Nanobody variants against a protein adenylyltransferase

The target was a protein adenylyltransferase, with this sequence: MTIPHIAIPRNKIVEFCRKWQIRELALFGSVLRDDFRPDSDIDVLVTFREEAKHTLFDLVHMEKELKEIFGREVDIVSRRGIESSRNYIRRNAILSSAEAVYAA

The starting nanobody, numbered sequentially along its chain, was: EVQLVESGGGLVQPGRSLTLSCAASGFTLSFYAMGWYRQAPGKQRELVAAIRGSKADYYDSVKGRFTISRDNAKNSIYLQMNSLRPEDTALYYCAADKEFGSLEDYWGQGTQVTVSS

Computed backbone of the complex, before any changes:
Amino acid sequence: MTIPHIAIPRNKIVEFCRKWQIRELALFGSVLRDDFRPDSDIDVLVTFREEAKHTLFDLVHMEKELKEIFGREVDIVSRRGIESSRNYIRRNAILSSAEAVYAA
Amino acid sequence: EVQLVESGGGLVQPGRSLTLSCAASGFTLSFYAMGWYRQAPGKQRELVAAIRGSKADYYDSVKGRFTISRDNAKNSIYLQMNSLRPEDTALYYCAADKEFGSLEDYWGQGTQVTVSS
Repeated sequence: MTIPHIAIPRNKIVEFCRKWQIRELALFGSVLRDDFRPDSDIDVLVTFREEAKHTLFDLVHMEKELKEIFGREVDIVSRRGIESSRNYIRRNAILSSAEAVYAA
Repeated sequence: EVQLVESGGGLVQPGRSLTLSCAASGFTLSFYAMGWYRQAPGKQRELVAAIRGSKADYYDSVKGRFTISRDNAKNSIYLQMNSLRPEDTALYYCAADKEFGSLEDYWGQGTQVTVSS
């Protein structure tokens, strides 16, 4: 799969997902569209393994590591988080458009 | 009705201790990733301490001085702050997030901690 606006360092993504107990990692938002800008953040949807019990600091560390991997700011959304969101318009848009770049 | 209510802030001298409390109502906080954030004037809000299940994590500059804990019977979390420094002066907030990225996280109103001579 080719994401048109960024390079995907596959080996680093695999290592990241294994470290953080991530079963699936997908991209969504402007990175998949023609309106992606040089200063745009990368939006990432993660599905954690059922046993994962990450703290809020773990999320901070994940975002920092993904920033190093992608070279730009990254926003992480979990699948369970977006599925529980009251904002059903955003929830449906994300879940229908996300493109997986890692699946275990 | 969901609420997070912080208490325990105040004015203290450097080197002293405070205990902050955050009581939750309308939800069971043990099912949530909980954290203490702080925001000083002119600064961005920063995560200070976090707890989920039995795992606790801390911002580097407070590690060894601050301890986060949870009391499930009182549906509360606490932040024990020892060896307080003037740079710890901030408005301290309690926050809860069930799953990362829900964007409907619960926040308290904050309790002020001022460390000054």

All structures and binding effects described here were computed, and however plausible, none was measured.

The first candidate, Ser102Thr, was predicted to show weaker binding than the starting design, which remained the current lead. Ser102 in the binder's CDR3 had rested against the target's Gly81, and with threonine the complex could not be modelled reliably. Glycine lets a partner come close to the backbone, so there may have been no room for an added methyl group.

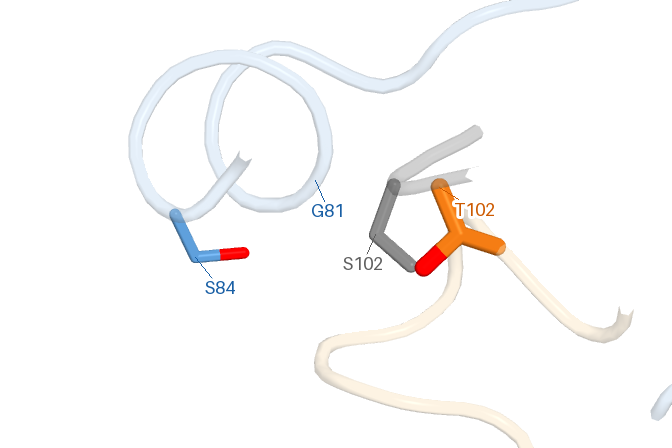
Ser102Thr laid onto the earlier pose, with the old side chain in gray, the new one in orange and target Gly81 and Ser84 in blue. Dashes in these pictures mark polar contacts in a single prediction; a bond that most other predictions lack is treated as absent in the text.

The Asp57His variant, set against the current lead, was a weaker binder in the prediction. Asp57 in CDR2 had hydrogen-bonded to target Thr55 and touched target Phe57, while lying near the like charge of target Asp58. Histidine gave no dependable pose, suggesting that the hydrogen bond was worth more than relief from that repulsion.

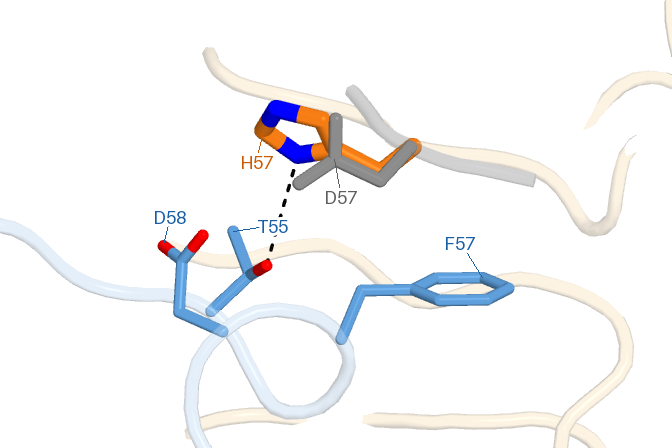
Asp57His with target Thr55, Phe57 and Asp58.

From what the model said, Phe100Thr likely had little effect on binding, and it was not kept. In CDR3, Phe100 had contacted target Phe48, His54, Thr55 and Leu59, and its backbone had hydrogen-bonded to target Ser78. Threonine touched only target Gly81, which the binder's Glu99 let go. The contacts did not explain why so much could be lost at no evident cost.

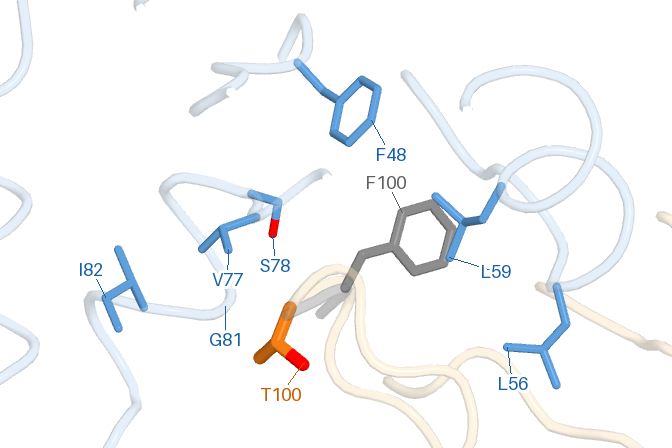
Phe100Thr with target Phe48, Leu59, Ser78 and Gly81.

The Gly35Arg variant showed poorer predicted binding. Gly35 in CDR1 had only grazed target Leu56, and the mutant had no trustworthy placement. A long, charged side chain was probably hard to accommodate beside that leucine.

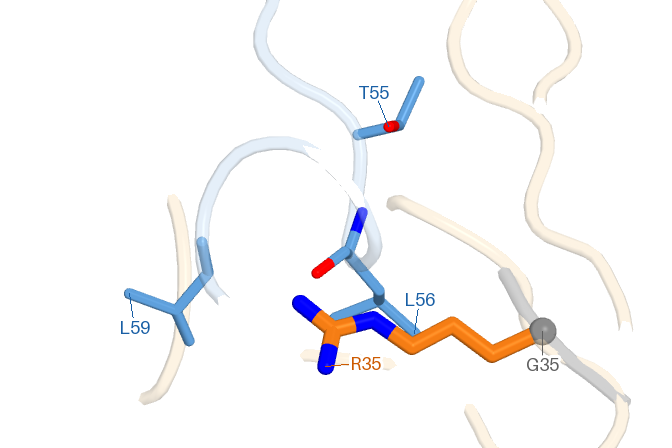
Gly35Arg laid onto the earlier pose, with target Thr55, Leu56 and Leu59.

Gly101Tyr was expected to bind on par with the current lead and was not adopted. Gly101 in CDR3 had brushed target Ile76 and Val77. Tyrosine lay against both, reached target Phe48 and Leu59, and hydrogen-bonded to the latter's backbone, while the binder's Glu99 gained a backbone hydrogen bond to target Ser78. The cost of fitting the ring may have cancelled these gains.

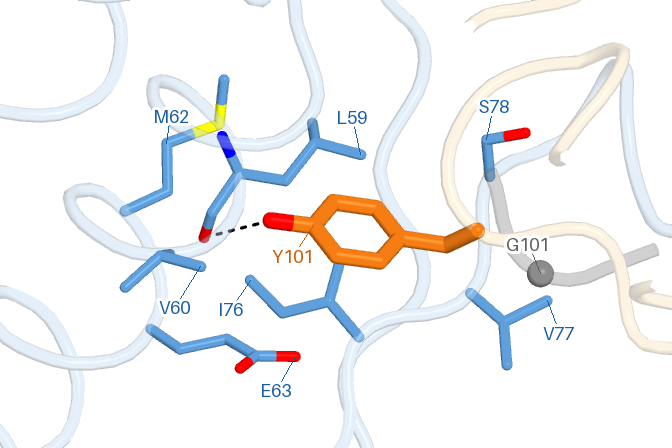
Gly101Tyr with target Leu59, Ile76, Val77 and Ser78.

Compared with the current lead, Glu99Asn was modelled as a weaker binder. Glu99 in CDR3 had sat against Arg80 and Gly81 in a target helix, and asparagine left the binding mode uncertain. The shorter, neutral side chain may have given up an attraction to the arginine.

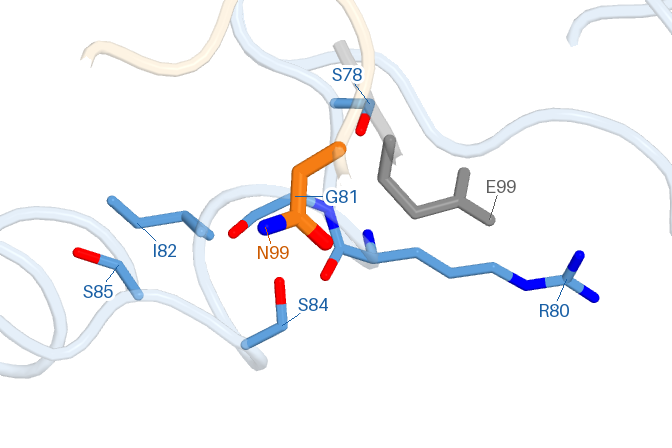
Glu99Asn laid onto the earlier pose, with target Arg80, Gly81 and Ser84.

According to the model, Gly35Leu likely diminished binding. The glycine's faint contact with target Leu56 gave way to a complex that could not be placed with confidence. Since a hydrophobic residue had now fared like a charged one, the likelier problem was bulk or a backbone that needed glycine.

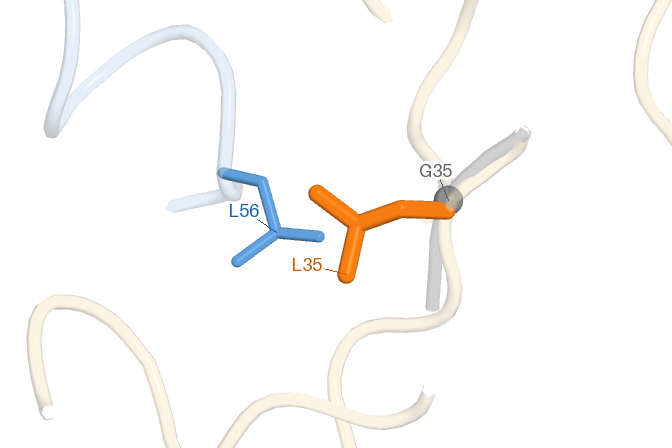
Gly35Leu laid onto the earlier pose, with target Leu56.

The Phe100Val variant showed better predicted binding and became the current lead. Valine kept target Phe48, His54 and Thr55 and a backbone hydrogen bond to target Ser78, and exchanged target Leu59 for Leu56. Nearby, the binder's Gly101 formed a backbone-to-backbone hydrogen bond with that serine, and its Leu103 gained target Val77 and Ile82. Compact and suited to an extended backbone, valine may have helped CDR3 settle along the target's strand. Threonine, similar in shape but polar, had brought no gain, so hydrophobic character probably mattered too.

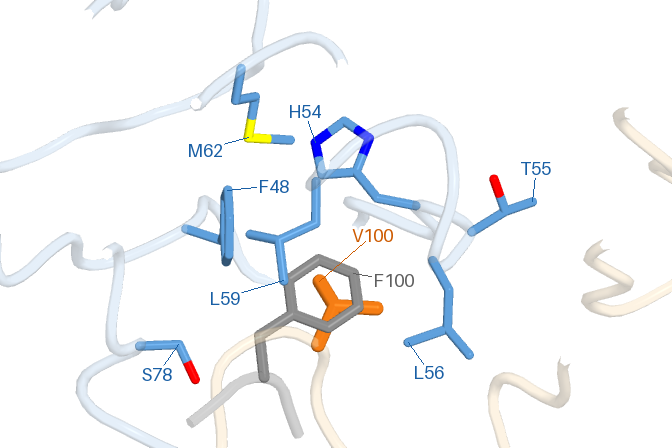
Phe100Val with target Phe48, His54, Thr55, Leu56 and Ser78.

Ala50Arg was predicted to show far weaker binding than the current lead. Ala50 in CDR2 had lightly touched target Thr55, Leu56 and Phe57, and no reliable arrangement emerged with arginine. There was presumably too little space against this largely hydrophobic patch.

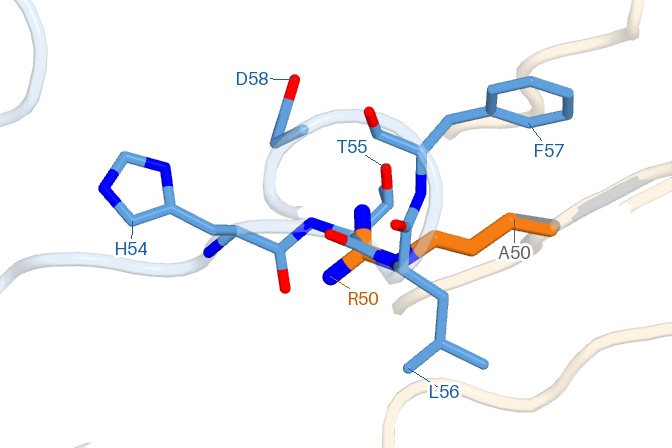
Ala50Arg laid onto the earlier pose, with target Thr55, Leu56 and Phe57.

The Arg52Thr candidate, set against the current lead, was computed to be a much weaker binder. Arg52 in CDR2 had lain along target Lys53 and Thr55 and hydrogen-bonded to the backbone of target His54. The mutant's pose was unresolved, but threonine was probably too short to do the same.

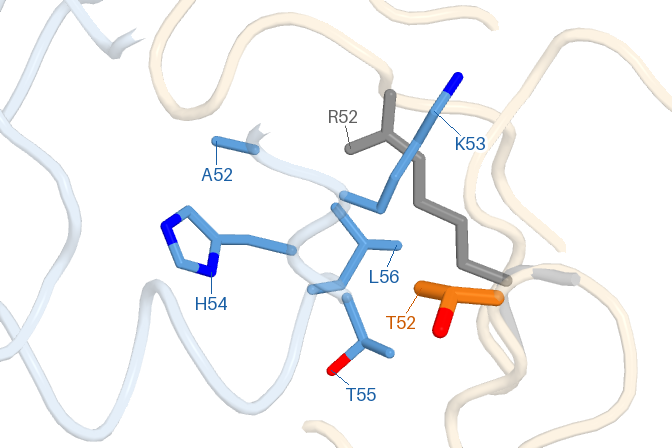
Arg52Thr laid onto the earlier pose, with target Lys53, His54 and Thr55.

By the model's account, Gly101Tyr, now made beside Val100, likely diminished binding. Tyrosine preserved glycine's backbone hydrogen bond with target Ser78, again contacted target Phe48, Leu59, Ile76 and Val77, and bonded to the Leu59 backbone. However, the binder's Val100 lost target His54, Thr55 and Leu56 and gained only Leu59. A mutation that had been neutral beside phenylalanine thus seemed to displace the better-fitting valine.

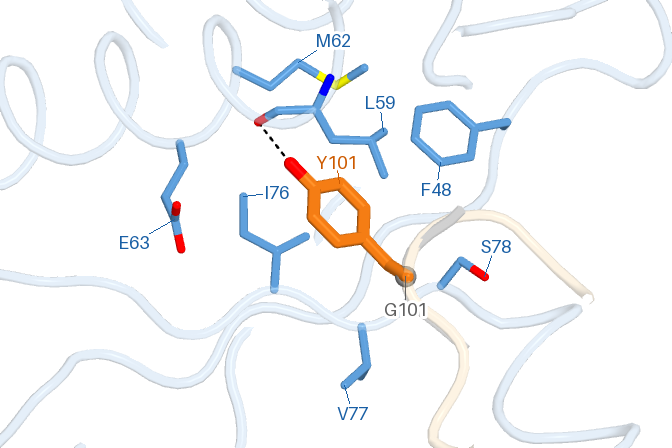
Gly101Tyr with target Phe48, Leu59, Ile76, Val77 and Ser78.

The Asp105Lys variant showed far better predicted binding and was carried forward with Val100. Asp105 in CDR3 had made no steady target contact, and lysine only skimmed target Leu56. The binder's Asp97 gained contact with that leucine, while its Val100 picked up target Leu59 and lost target Phe48, His54 and Leu56. These shifts did not account for so large a gain. Reversing a charge in an acidic CDR3 may have eased repulsion within the loop.

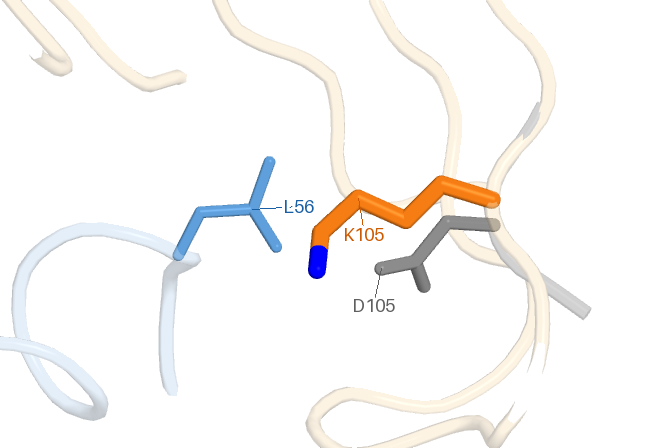
Asp105Lys with target Leu56.

Ala50Gly was expected to show binding on par with the current lead, and alanine stayed. In this lead the alanine sat against target Leu56 and Phe57, whereas glycine scarcely reached Phe57. The binder's Asp57 gained packing against target Thr55, and its Asp97 lost target Leu56. The methyl group appeared dispensable.

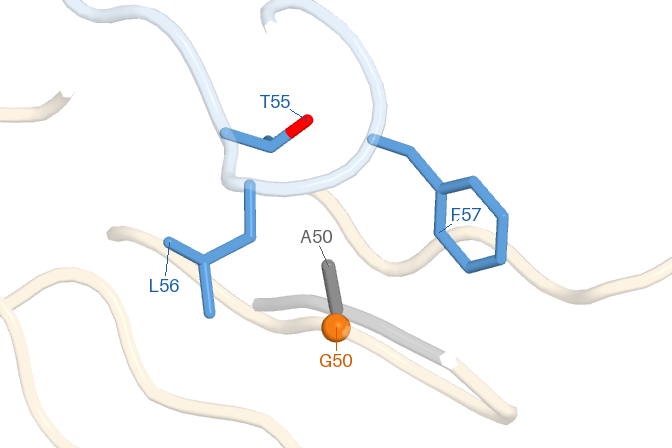
Ala50Gly with target Thr55, Leu56 and Phe57.

Next to the current lead, Glu99Leu was a far weaker binder in the model. Leucine touched target Arg80 and Gly81 just as glutamate had, so packing offered no explanation. Together with the asparagine result, this suggested that a negative charge near the arginine was what counted.

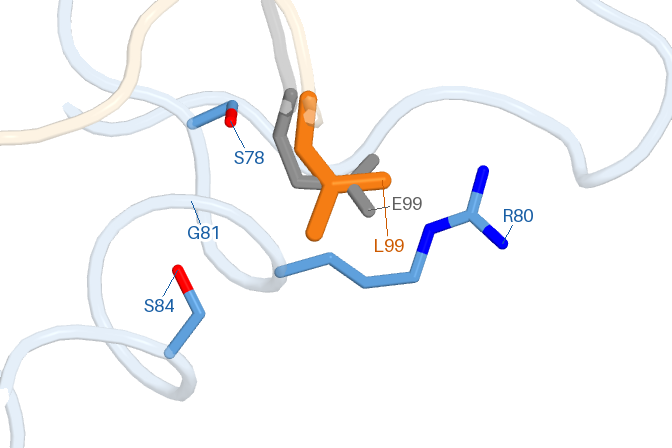
Glu99Leu with target Ser78, Arg80, Gly81 and Ser84.

The model indicated that Lys55Ser likely diminished binding. Lys55 in CDR2 had leaned on target Thr55 and formed a salt bridge with target Asp58, and serine held neither. The binder's Asp57 was no longer close to that like charge, but it also lost its hydrogen bond to target Thr55. Lysine's reach and charge probably supported this small polar network.

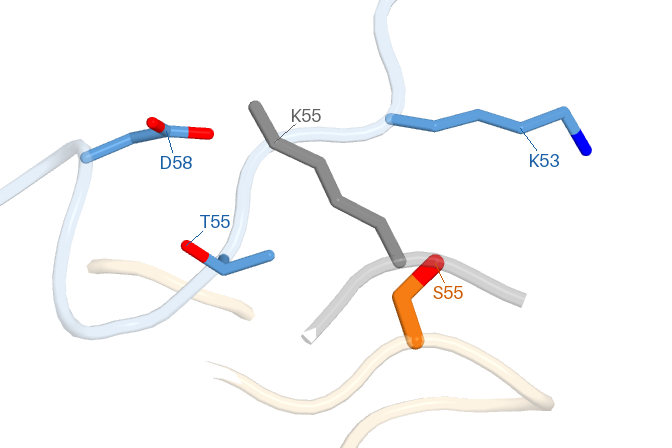
Lys55Ser with target Lys53, Thr55 and Asp58.

The Ala50Leu variant showed much poorer computed binding. Leucine still met target Leu56 and Phe57, but the binder's Arg52 and Lys55 both came off target Thr55, and Arg52 lost its hydrogen bond to target His54. New contacts, from binder Gln44 to target Glu73 and from binder Leu103 to target Val77 and Gly81, did not compensate. With glycine tolerated and both large residues heavily penalized, position 50 appeared limited by size.

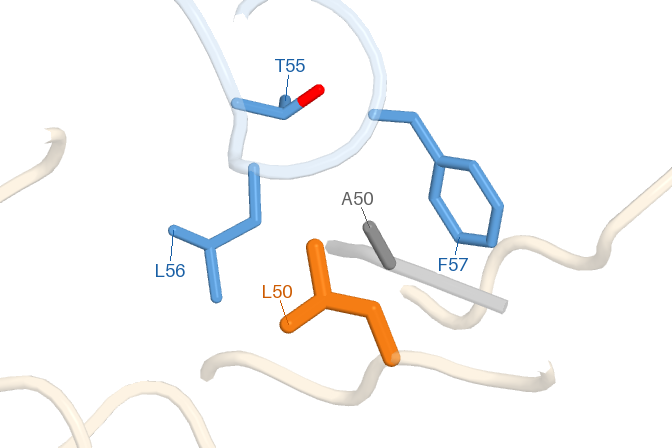
Ala50Leu with target Thr55, Leu56 and Phe57.

Ala33Ile was predicted to show stronger binding than the current lead, and it joined Val100 and Lys105. Both residues at this CDR1 position contacted target Leu56, though isoleucine presumably covered it more fully. The binder's Lys98 gained target Ser84, and its Leu103 gained target Val77 and Ile94. In exchange, binder Ala50 lost target Phe57, and binder Arg52 lost target Thr55 and the hydrogen bond to His54. The interface seemed to shift some of its load from CDR2 to CDR3.

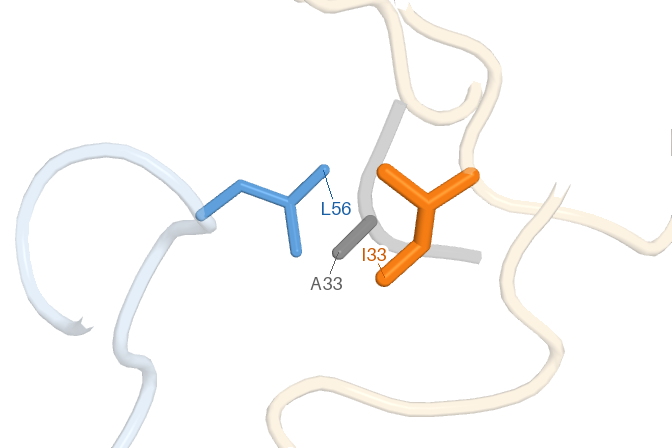
Ala33Ile with target Leu56.

The Tyr59Ala candidate, set against the current lead, was predicted to be a roughly equivalent binder and was not kept. Alanine at this CDR2 position touched target Phe57 as tyrosine had, so the aromatic ring apparently added little.

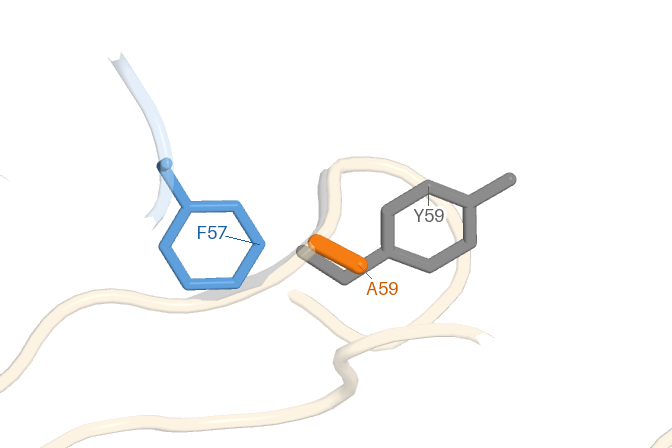
Tyr59Ala with target Phe57.

From what the model said, Glu104Lys likely diminished binding sharply. Glu104 in CDR3 had hydrogen-bonded to target Ser85, and lysine found no lasting partner. Binder Ala50, Arg52 and Lys55 regained target Phe57, His54 and Thr55, respectively, without making up the loss. Besides breaking the hydrogen bond, lysine may have been repelled by target Arg86. A charge reversal much like the one favored at position 105 was therefore costly one residue away.

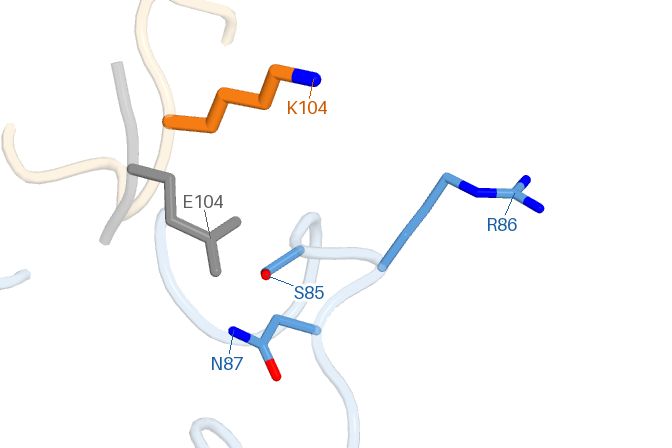
Glu104Lys with target Ser85, Arg86 and Asn87.

The best design overall was Ala33Ile/Phe100Val/Asp105Lys, which had a confidently modelled interface and far better predicted binding than the start. Its sequence was: EVQLVESGGGLVQPGRSLTLSCAASGFTLSFYIMGWYRQAPGKQRELVAAIRGSKADYYDSVKGRFTISRDNAKNSIYLQMNSLRPEDTALYYCAADKEVGSLEKYWGQGTQVTVSS

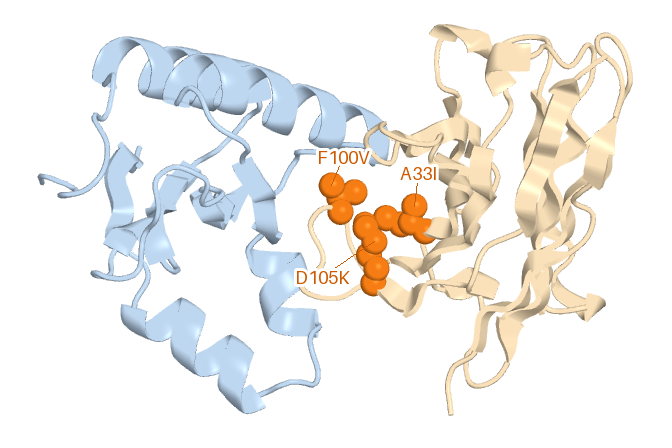
The whole final complex, with the target in pale blue, the binder in pale orange and the Ala33Ile/Phe100Val/Asp105Lys side chains as orange spheres.

The predictions favored a binder that covered two parts of this target. The first was the hydrophobic helix bearing Leu56, Phe57 and Val60, met by the binder's Ile33, framework Leu47, Ala50, Asp57 and Tyr59. Here binder position 33 benefited from a larger aliphatic side chain, positions 35 and 50 needed to stay small, and position 59 could do without its ring. Binder Arg52, Lys55 and Asp57 each outperformed the one replacement tried, although their polar contacts did not persist in the final model.

The second was the target's strand at Val77 and Ser78 and the stretch from Arg80 to Ile94, met by CDR3. On the binder, the predictions favored a compact hydrophobic valine at 100 and glycine at 101, both hydrogen-bonding through their backbones to target Ser78. They also favored glutamate at 99 beside target Arg80, glutamate at 104 beside target Ser85, and lysine over aspartate at 105. Binder Leu103 made broad contact here but was never varied. The changes to avoid were bulk at 35 or 50, a large ring at 101 next to Val100, shortening of the basic side chains at 52 and 55, and loss of either glutamate.